Changing a nanobody's contacts with a ProQ/FINO family protein

The target is a ProQ/FINO family protein from Thiothrix, and the binder is a nanobody.

Target sequence: MNGFNVWLNFQPLALGIDKDLFKLVNDEQFPGGSKKVVQKVLKMHTRHGRYLAALVQGGERYQLEGVINGVVSEPERLWAAEKIKARQ

Starting nanobody: QVQLVESGGGLVQAGDSLRLSCAASGRTISNYPMGWFRQALGKEREFVAVISSSGDMTYYTDSVKGRFTISRDNAKNTVYLQMNSLKPEDTAVYYCARFDITVSTSNGTVRLRAYWGQGTQVTVSS

In silico complex, binder last:
Amino acid sequence: MNGFNVWLNFQPLALGIDKDLFKLVNDEQFPGGSKKVVQKVLKMHTRHGRYLAALVQGGERYQLEGVINGVVSEPERLWAAEKIKARQ
Amino acid sequence: QVQLVESGGGLVQAGDSLRLSCAASGRTISNYPMGWFRQALGKEREFVAVISSSGDMTYYTDSVKGRFTISRDNAKNTVYLQMNSLKPEDTAVYYCARFDITVSTSNGTVRLRAYWGQGTQVTVSS
Repeated sequence: MNGFNVWLNFQPLALGIDKDLFKLVNDEQFPGGSKKVVQKVLKMHTRHGRYLAALVQGGERYQLEGVINGVVSEPERLWAAEKIKARQ
Repeated sequence: QVQLVESGGGLVQAGDSLRLSCAASGRTISNYPMGWFRQALGKEREFVAVISSSGDMTYYTDSVKGRFTISRDNAKNTVYLQMNSLKPEDTAVYYCARFDITVSTSNGTVRLRAYWGQGTQVTVSS
């Protein structure tokens, strides 16, 4: 898993990933950053076309460090497919 | 390693417009959300705007909403901030930022960081 970047490769993220990201804000000294800004950045990431395409493919969900934690459910795959279609 | 250079700042009158540019070099910004922050004298750096990697989503702090527009040109590796209807309270050093979430290859440590430019001064006189 070293060198694997779940975020940059738009892999499906574990449920509750926002709580993990909030811990990083407090630990990393992120000037001007706030939980609200991090929430918006996460939303932008999870609404990206590449992320939606990864949800449609399905498979494993990952924690930021690359540990598998969960799977993409069938309703989530269908939701993502509809989101991609609505943007066209 | 990414290098960010802001430009376009200056001294203007209230009500004027300015366009800030942030040129990135060394690394592409095309896969990253990009943002603008500002820091007034004696205050903490505060969020102004953020744009998604594709440019299709934006978010603004309330005080600039409707007046400022963030945009990007990924082919030119550049981010812009169009500032209209400037007010004296917009006076600050404006910083461009690239948001990264990275995993260290040696120990799997995850970090949230921003890479910053040097800043460009915007001064709005009444």

Nothing here has been tested in a laboratory: the structures, and every effect on binding, are a model's predictions.

1. Q: The baseline, for now, is the starting nanobody. What happens with two changes together, Ser52→Thr in CDR2 and Leu112→Arg in CDR3? A: The variant ranks far lower, and the baseline stands. In the baseline, the binder's Ser52 rests against the target's Met44, while its Leu112 sits against the target's Leu24 and Phe30. With both changes in place, the model finds no placement it trusts. Putting a charged arginine among greasy target residues is a likely contributor, but the pair cannot show how much Thr52 matters.

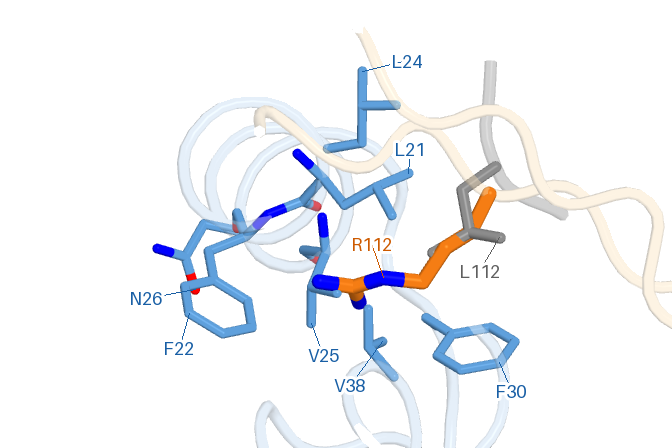
Leu112→Arg, with the old side chain in gray, the new one in orange and target residues including Leu21, Leu24, Phe30 and Val38 in blue; the variant is laid onto the baseline's pose. Throughout, dashed lines are the polar contacts of just the one model drawn; some don't hold up in repeat predictions, and the text doesn't count them.

2. Q: CDR2 also holds Ser53 and Tyr59. What do Ser53→Gly and Tyr59→Leu do as a pair? A: Predicted affinity falls sharply, so neither change is kept. Before, Ser53 hydrogen-bonds to the target's His48, and Tyr59 lies against the target's Lys36 and Lys40. The variant has no reliable modelled pose, so its new contacts cannot be read. Glycine has no side chain and leucine has no aromatic ring, so either loss could plausibly hurt; this pair does not separate them.

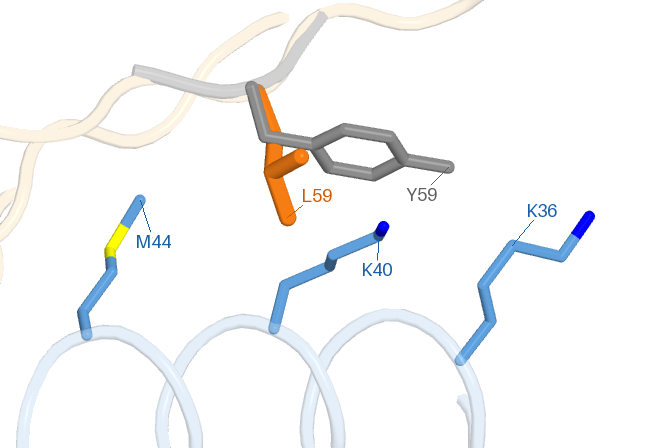
Tyr59→Leu beside the target's Lys36, Lys40 and Met44, with the variant laid onto the baseline's pose.

3. Q: Met57, near the end of CDR2, touches the target through a long, flexible side chain. How does Met57→Pro fare? A: It comes out far behind in the prediction, and methionine stays. In the baseline, Met57 contacts three target residues in a row along one helix: Lys43, Met44 and Arg47. With proline, the model cannot settle on a dependable pose. Proline is shorter and more rigid, so it probably cannot cover the same stretch.

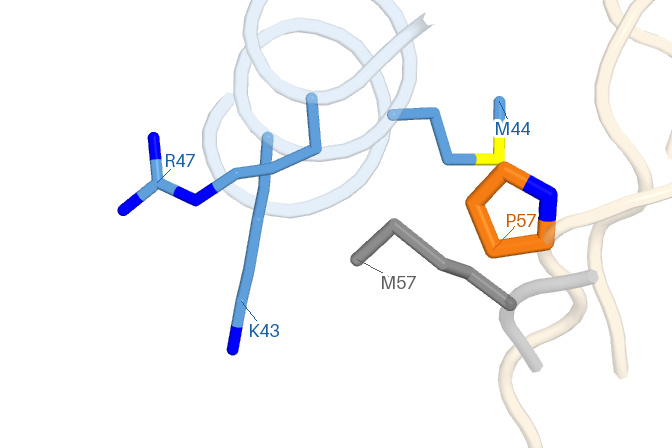
Met57→Pro near the target's Lys43, Met44 and Arg47.

4. Q: Position 52 comes up again, this time by itself. What does Ser52→Arg do? A: The modelled interaction gets much weaker, and the baseline is unchanged. The small Ser52 sits against the target's Met44, in a neighbourhood that includes the target's Lys40, Lys43 and Arg47. Arginine leaves the model without a trustworthy pose. A likely reason is that it brings a positive charge to a surface already rich in positive charge.

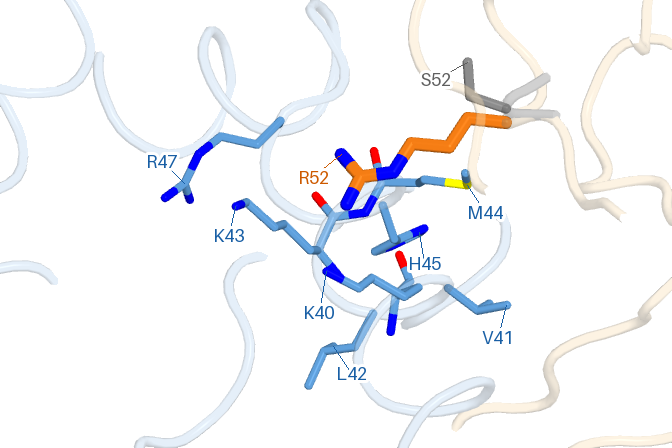
Ser52→Arg among target residues including Lys40, Lys43, Met44 and Arg47, with the variant laid onto the baseline's pose.

5. Q: What if position 52 turns negative instead, with Ser52→Asp, alongside Arg111→Gly in CDR3? A: The variant ranks lower, and both changes are dropped. Asp52 still meets the target's Met44. Arg111 has no lasting target contact to begin with, and Gly111 only grazes the target's Leu24. The whole binder shifts, though: Ile101 loses its backbone hydrogen bond to the target's Asn5, and Leu112 lets go of the target's Leu24. New contacts with the target's Phe4 and Phe30 do not make up for this in the prediction. Which change drives the shift is unclear.

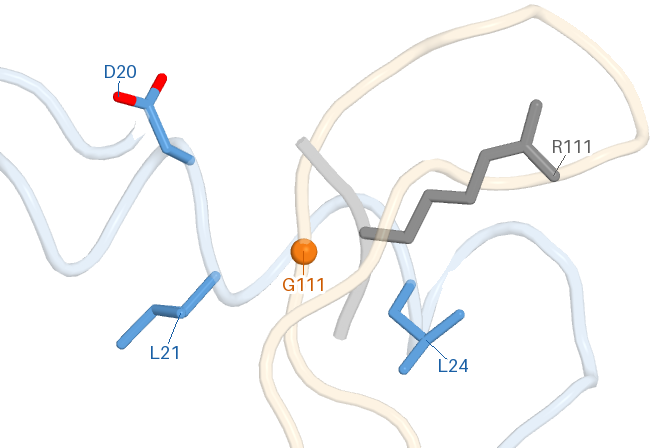
Arg111→Gly near the target's Asp20, Leu21 and Leu24, with the old binder laid onto the new pose.

6. Q: Could a large aromatic side chain do more at this spot? The change is Ser52→Tyr. A: Predicted affinity decreases, and serine remains in the baseline. Locally, Tyr52 looks busy: it touches the target's Phe10, Met44, His45 and His48, and hydrogen-bonds to His45. Elsewhere, Tyr32 loses the target's Leu8, Met57 loses the target's Lys43, and Ile101 loses its backbone hydrogen bond to the target's Asn5. The bulk of tyrosine may push neighbouring contacts out of place, so a gain at one position need not help the whole.

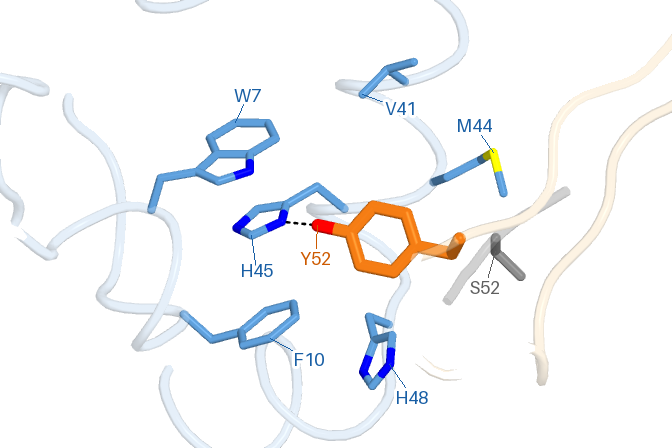
Ser52→Tyr with target residues including Phe10, Met44, His45 and His48.

7. Q: Next come Ser53→Thr in CDR2 and Phe99→Trp in CDR3, made together. Where does the variant land? A: It ranks about level with the baseline, which is kept. Thr53 touches the target's His48 but no longer shows the hydrogen bond that Ser53 makes. Trp99 keeps Phe99's contact with the target's Phe30 and adds Val37 and Val41. A larger aromatic surface may be offsetting a lost polar contact, though the pair cannot confirm that.

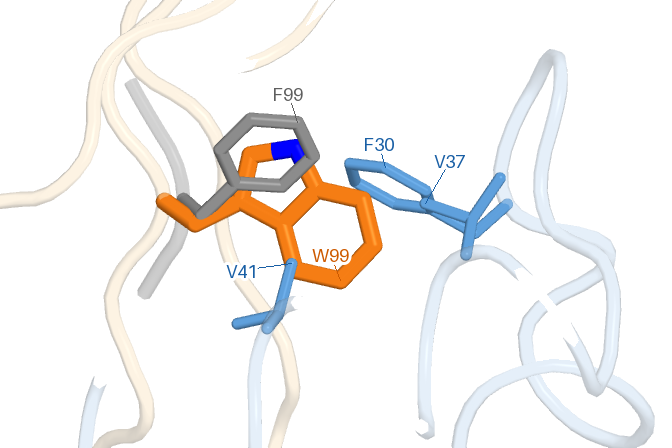
Phe99→Trp beside the target's Phe30, Val37 and Val41.

8. Q: Asn31 in CDR1 sits at the edge of the interface, only just reaching the target's Arg50. What does Asn31→Asp do? A: The variant comes out ahead in the prediction and becomes the new baseline, so Asp31 is carried forward. The contacts change little: Asp31 lightly touches the target's Phe10, His48 and Arg50. The likely benefit is charge, since aspartate is negative and Arg50 is positive.

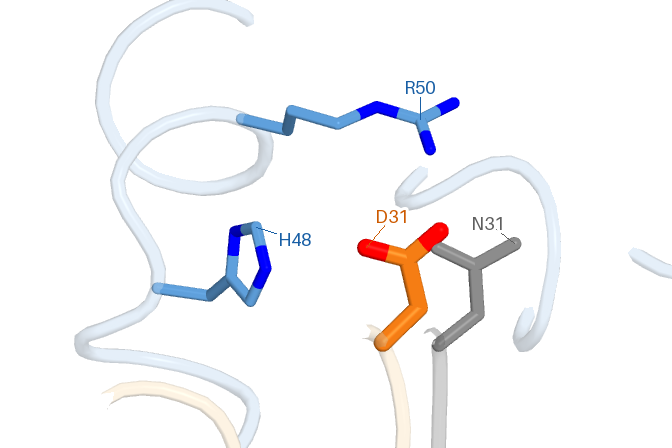
Asn31→Asp near the target's His48 and Arg50.

9. Q: With Asp31 in place, what follows from Tyr32→Met in CDR1 and Asp100→Trp in CDR3? A: The modelled interaction gets far weaker, and neither change is kept. Tyr32 rests on the target's Leu8, but Met32 makes no lasting contact. Trp100 does gain, meeting the target's Gly3 and Leu8 where Asp100 only brushed Leu8. Meanwhile Ile101 loses its backbone hydrogen bond to the target's Asn5, and Arg45, in the framework, loses the target's Pro31. The two changes cannot be judged separately.

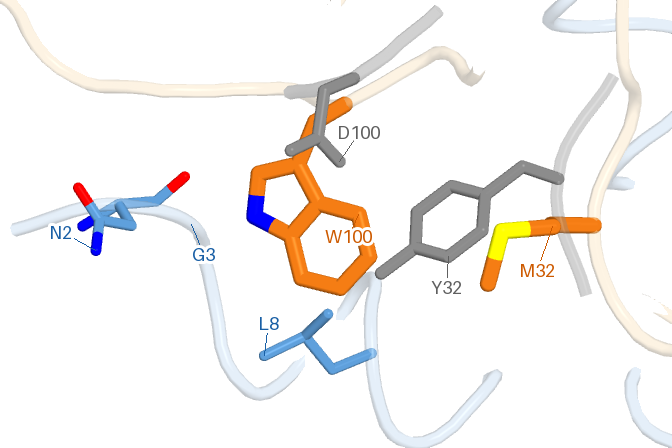
Tyr32→Met and Asp100→Trp around the target's Asn2, Gly3 and Leu8.

10. Q: Position 59 returns with Tyr59→Ile, joined by Val103→Thr in CDR3. How does this variant do? A: It ranks far lower, and the baseline holds. Tyr59 has been lying against the target's Lys36 and Lys40, whereas Val103 makes only a light contact with the target's Leu64. The model offers no pose worth reading for the variant. Isoleucine is greasy but not aromatic, so losing the ring is a plausible cause, with the caveat that Thr103 came along too.

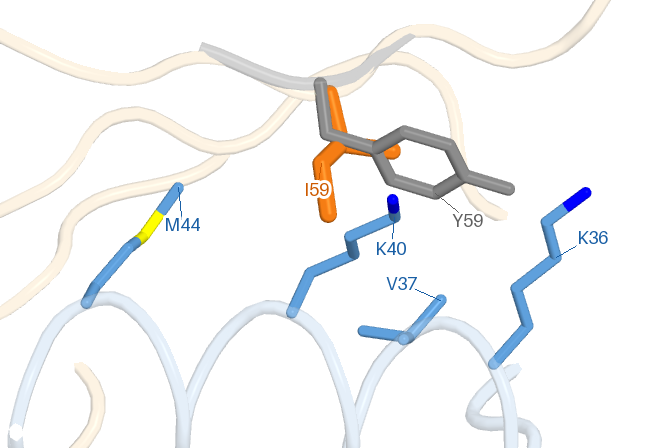
Tyr59→Ile near the target's Lys36, Val37, Lys40 and Met44, with the variant laid onto the baseline's pose.

11. Q: Val110 in CDR3 lies against the target's Leu64 and Glu65. What does Val110→Pro change? A: Predicted affinity falls, so valine stays. Pro110 keeps both of those contacts, and the only listed loss is between the binder's Phe37, a framework residue, and the target's Gly32. These contacts do not really explain the result. Proline's rigidity may strain the loop, but that is a guess.

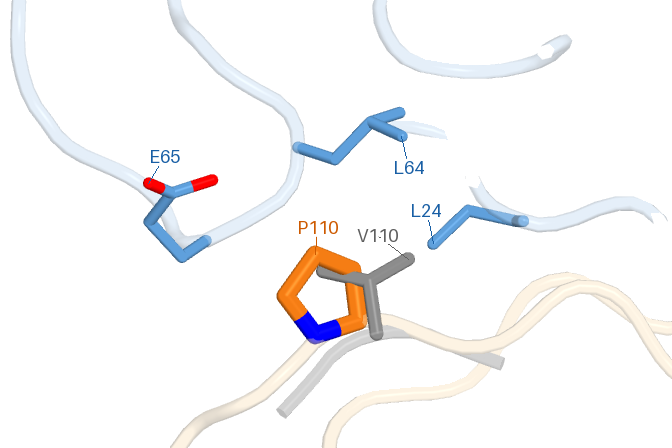
Val110→Pro beside the target's Leu24, Leu64 and Glu65.

12. Q: Pro33 in CDR1 faces the target's Met44. What comes of a much larger side chain there, Pro33→Phe? A: The variant falls far behind in the prediction, and the baseline keeps its proline. The contact with Met44 can no longer be traced, because the model has no firm placement for this variant. Phenylalanine is probably too bulky for the space available.

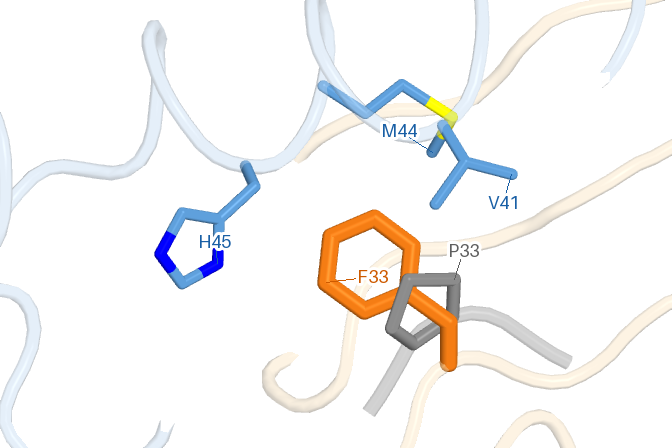
Pro33→Phe near the target's Val41, Met44 and His45.

13. Q: Met57→Leu is a gentler swap than proline, since leucine is also greasy and flexible. Does it hold up? A: It ranks lower, and Met57 is retained. Leu57 still touches the target's Met44 but loses Lys43 and Arg47 on either side, and the binder's Arg45 loses the target's Pro31. Leucine is shorter than methionine, which probably limits its reach.

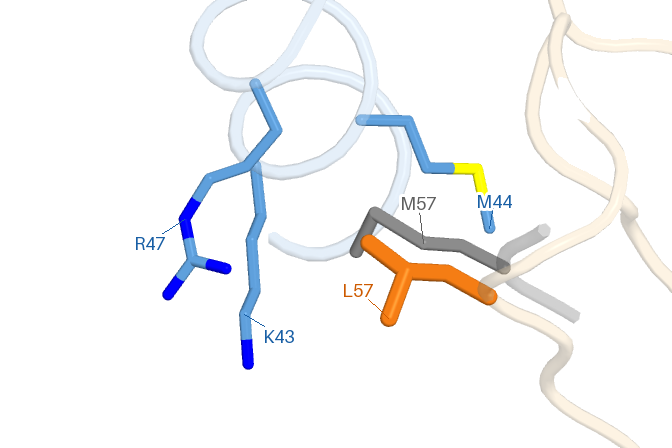
Met57→Leu beside the target's Lys43, Met44 and Arg47.

14. Q: What does position 59 do when changed alone, to a polar side chain, Tyr59→Gln? A: Predicted affinity drops steeply, and tyrosine stays. Its contacts with the target's Lys36 and Lys40 give way to a variant with no pose the model is sure of. Because nothing else changed, this loss belongs to position 59. Glutamine is polar but lacks the aromatic ring, which is probably what this spot depends on.

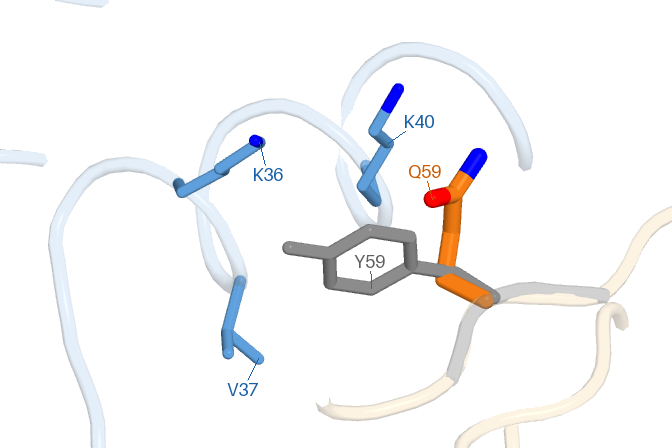
Tyr59→Gln near the target's Lys36, Val37 and Lys40, with the variant laid onto the baseline's pose.

15. Q: Two CDR3 positions now receive large aromatics together: Leu112→Trp and Ala114→Phe. What is the effect? A: The modelled interaction gets stronger, and both changes join the baseline. Leu112 touched the target's Leu24 and Phe30. Trp112 keeps these, adds Leu21, Val25, Val38 and Val41, and its side chain hydrogen-bonds to the backbone of Leu21. Phe114 lies against the target's Gln29, Phe30 and Pro31, although the backbone hydrogen bond Ala114 shared with Gln29 is no longer seen. Broad aromatic surfaces suit this greasy region, but the two changes share the credit.

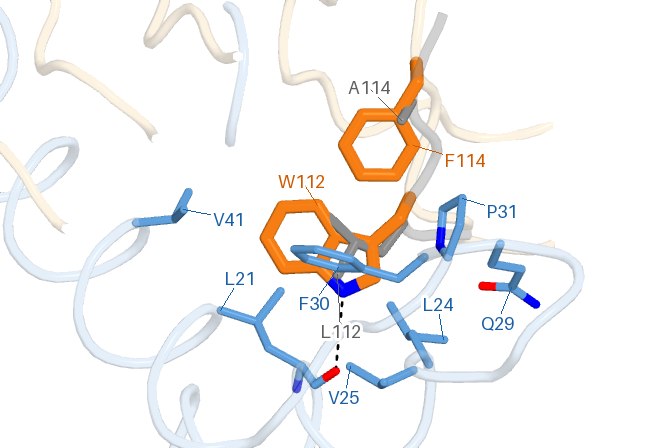
Leu112→Trp and Ala114→Phe among target residues including Leu21, Leu24, Phe30, Pro31 and Val41.

16. Q: What happens when Pro33→Ile in CDR1 is paired with Val110→Ala in CDR3? A: Predicted affinity rises, and both changes are carried forward. Pro33 was only skimming the target's Val41 and Met44; Ile33 makes fuller contact with both and adds His45. Ala110 gives up the target's Leu24 but keeps Leu64 and Glu65. The greasy gain at position 33 is a reasonable explanation, though neither change was modelled alone.

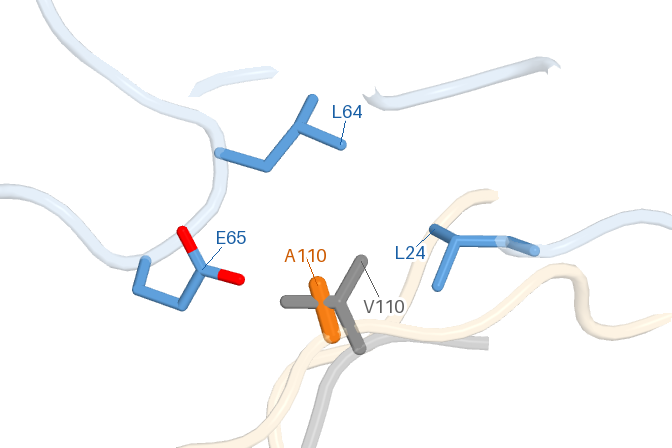
Val110→Ala beside the target's Leu24, Leu64 and Glu65.

17. Q: How does the new baseline respond to Ile33→Val in CDR1 together with Ile101→Pro in CDR3? A: The variant ranks lower, and both isoleucines stay. Val33 keeps the target's Met44 but loses Val41 and His45, as might be expected of a smaller side chain. Pro101 still meets the target's Trp7 and Leu21 and gains Leu64, but the backbone hydrogen bond to Asn5 is gone. Either loss could matter.

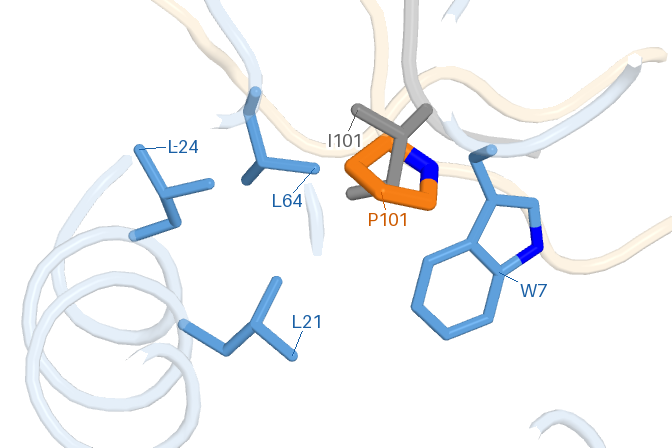
Ile101→Pro near the target's Trp7, Leu21, Leu24 and Leu64.

The best design overall is the variant with Pro33→Ile and Val110→Ala, which also carries Asn31→Asp, Leu112→Trp and Ala114→Phe. It ranks far higher than the starting nanobody, and the model is confident of its interface. There, the binder's Asp31 forms a salt bridge with the target's Arg50 and a hydrogen bond to His48.

Best design: QVQLVESGGGLVQAGDSLRLSCAASGRTISDYIMGWFRQALGKEREFVAVISSSGDMTYYTDSVKGRFTISRDNAKNTVYLQMNSLKPEDTAVYYCARFDITVSTSNGTARWRFYWGQGTQVTVSS

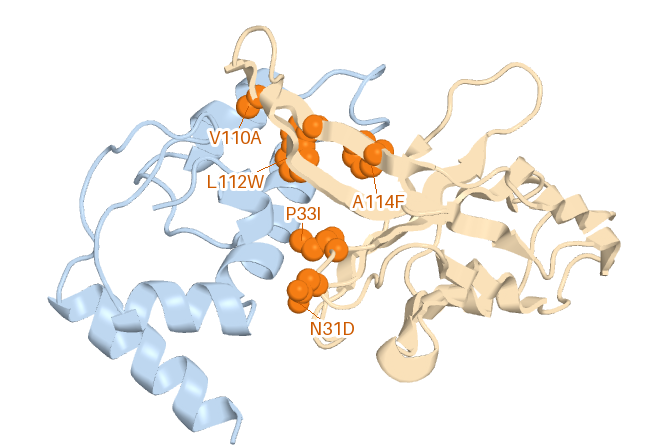
The whole complex, with the target in pale blue, the binder in pale orange and the side chains that differ from the start as orange spheres.

What does this target want from a binder? The predictions favor broad, greasy contact from CDR3, centred on the target's Leu21, Leu24 and Phe30. Aromatics at positions 112 and 114 do well there as a pair, while the variant with arginine at 112 ranks far lower, though it carried a second change.

In CDR2, position 59 calls for tyrosine beside the target's lysines. Glutamine alone ranks far lower, as do leucine and isoleucine in pairs. Position 57 favors the long, flexible methionine over leucine or proline. Position 52 is best left as serine: arginine and tyrosine each rank lower alone, and threonine and aspartate do so in pairs.

In CDR1, a negative charge at position 31 suits the target's Arg50. Position 33 seems to favor a mid-sized greasy side chain: isoleucine gains in a pair, valine loses in a pair, and phenylalanine alone ranks far lower.

Some advice is less certain. Keeping Tyr32 and Ile101 looks sensible, but each was changed only alongside another residue. At position 110, proline alone ranks lower, while alanine is accepted in a pair that gains. Above all, avoid extra positive charge near the target's basic helix, and be wary of bulk that wins local contacts while disturbing the rest.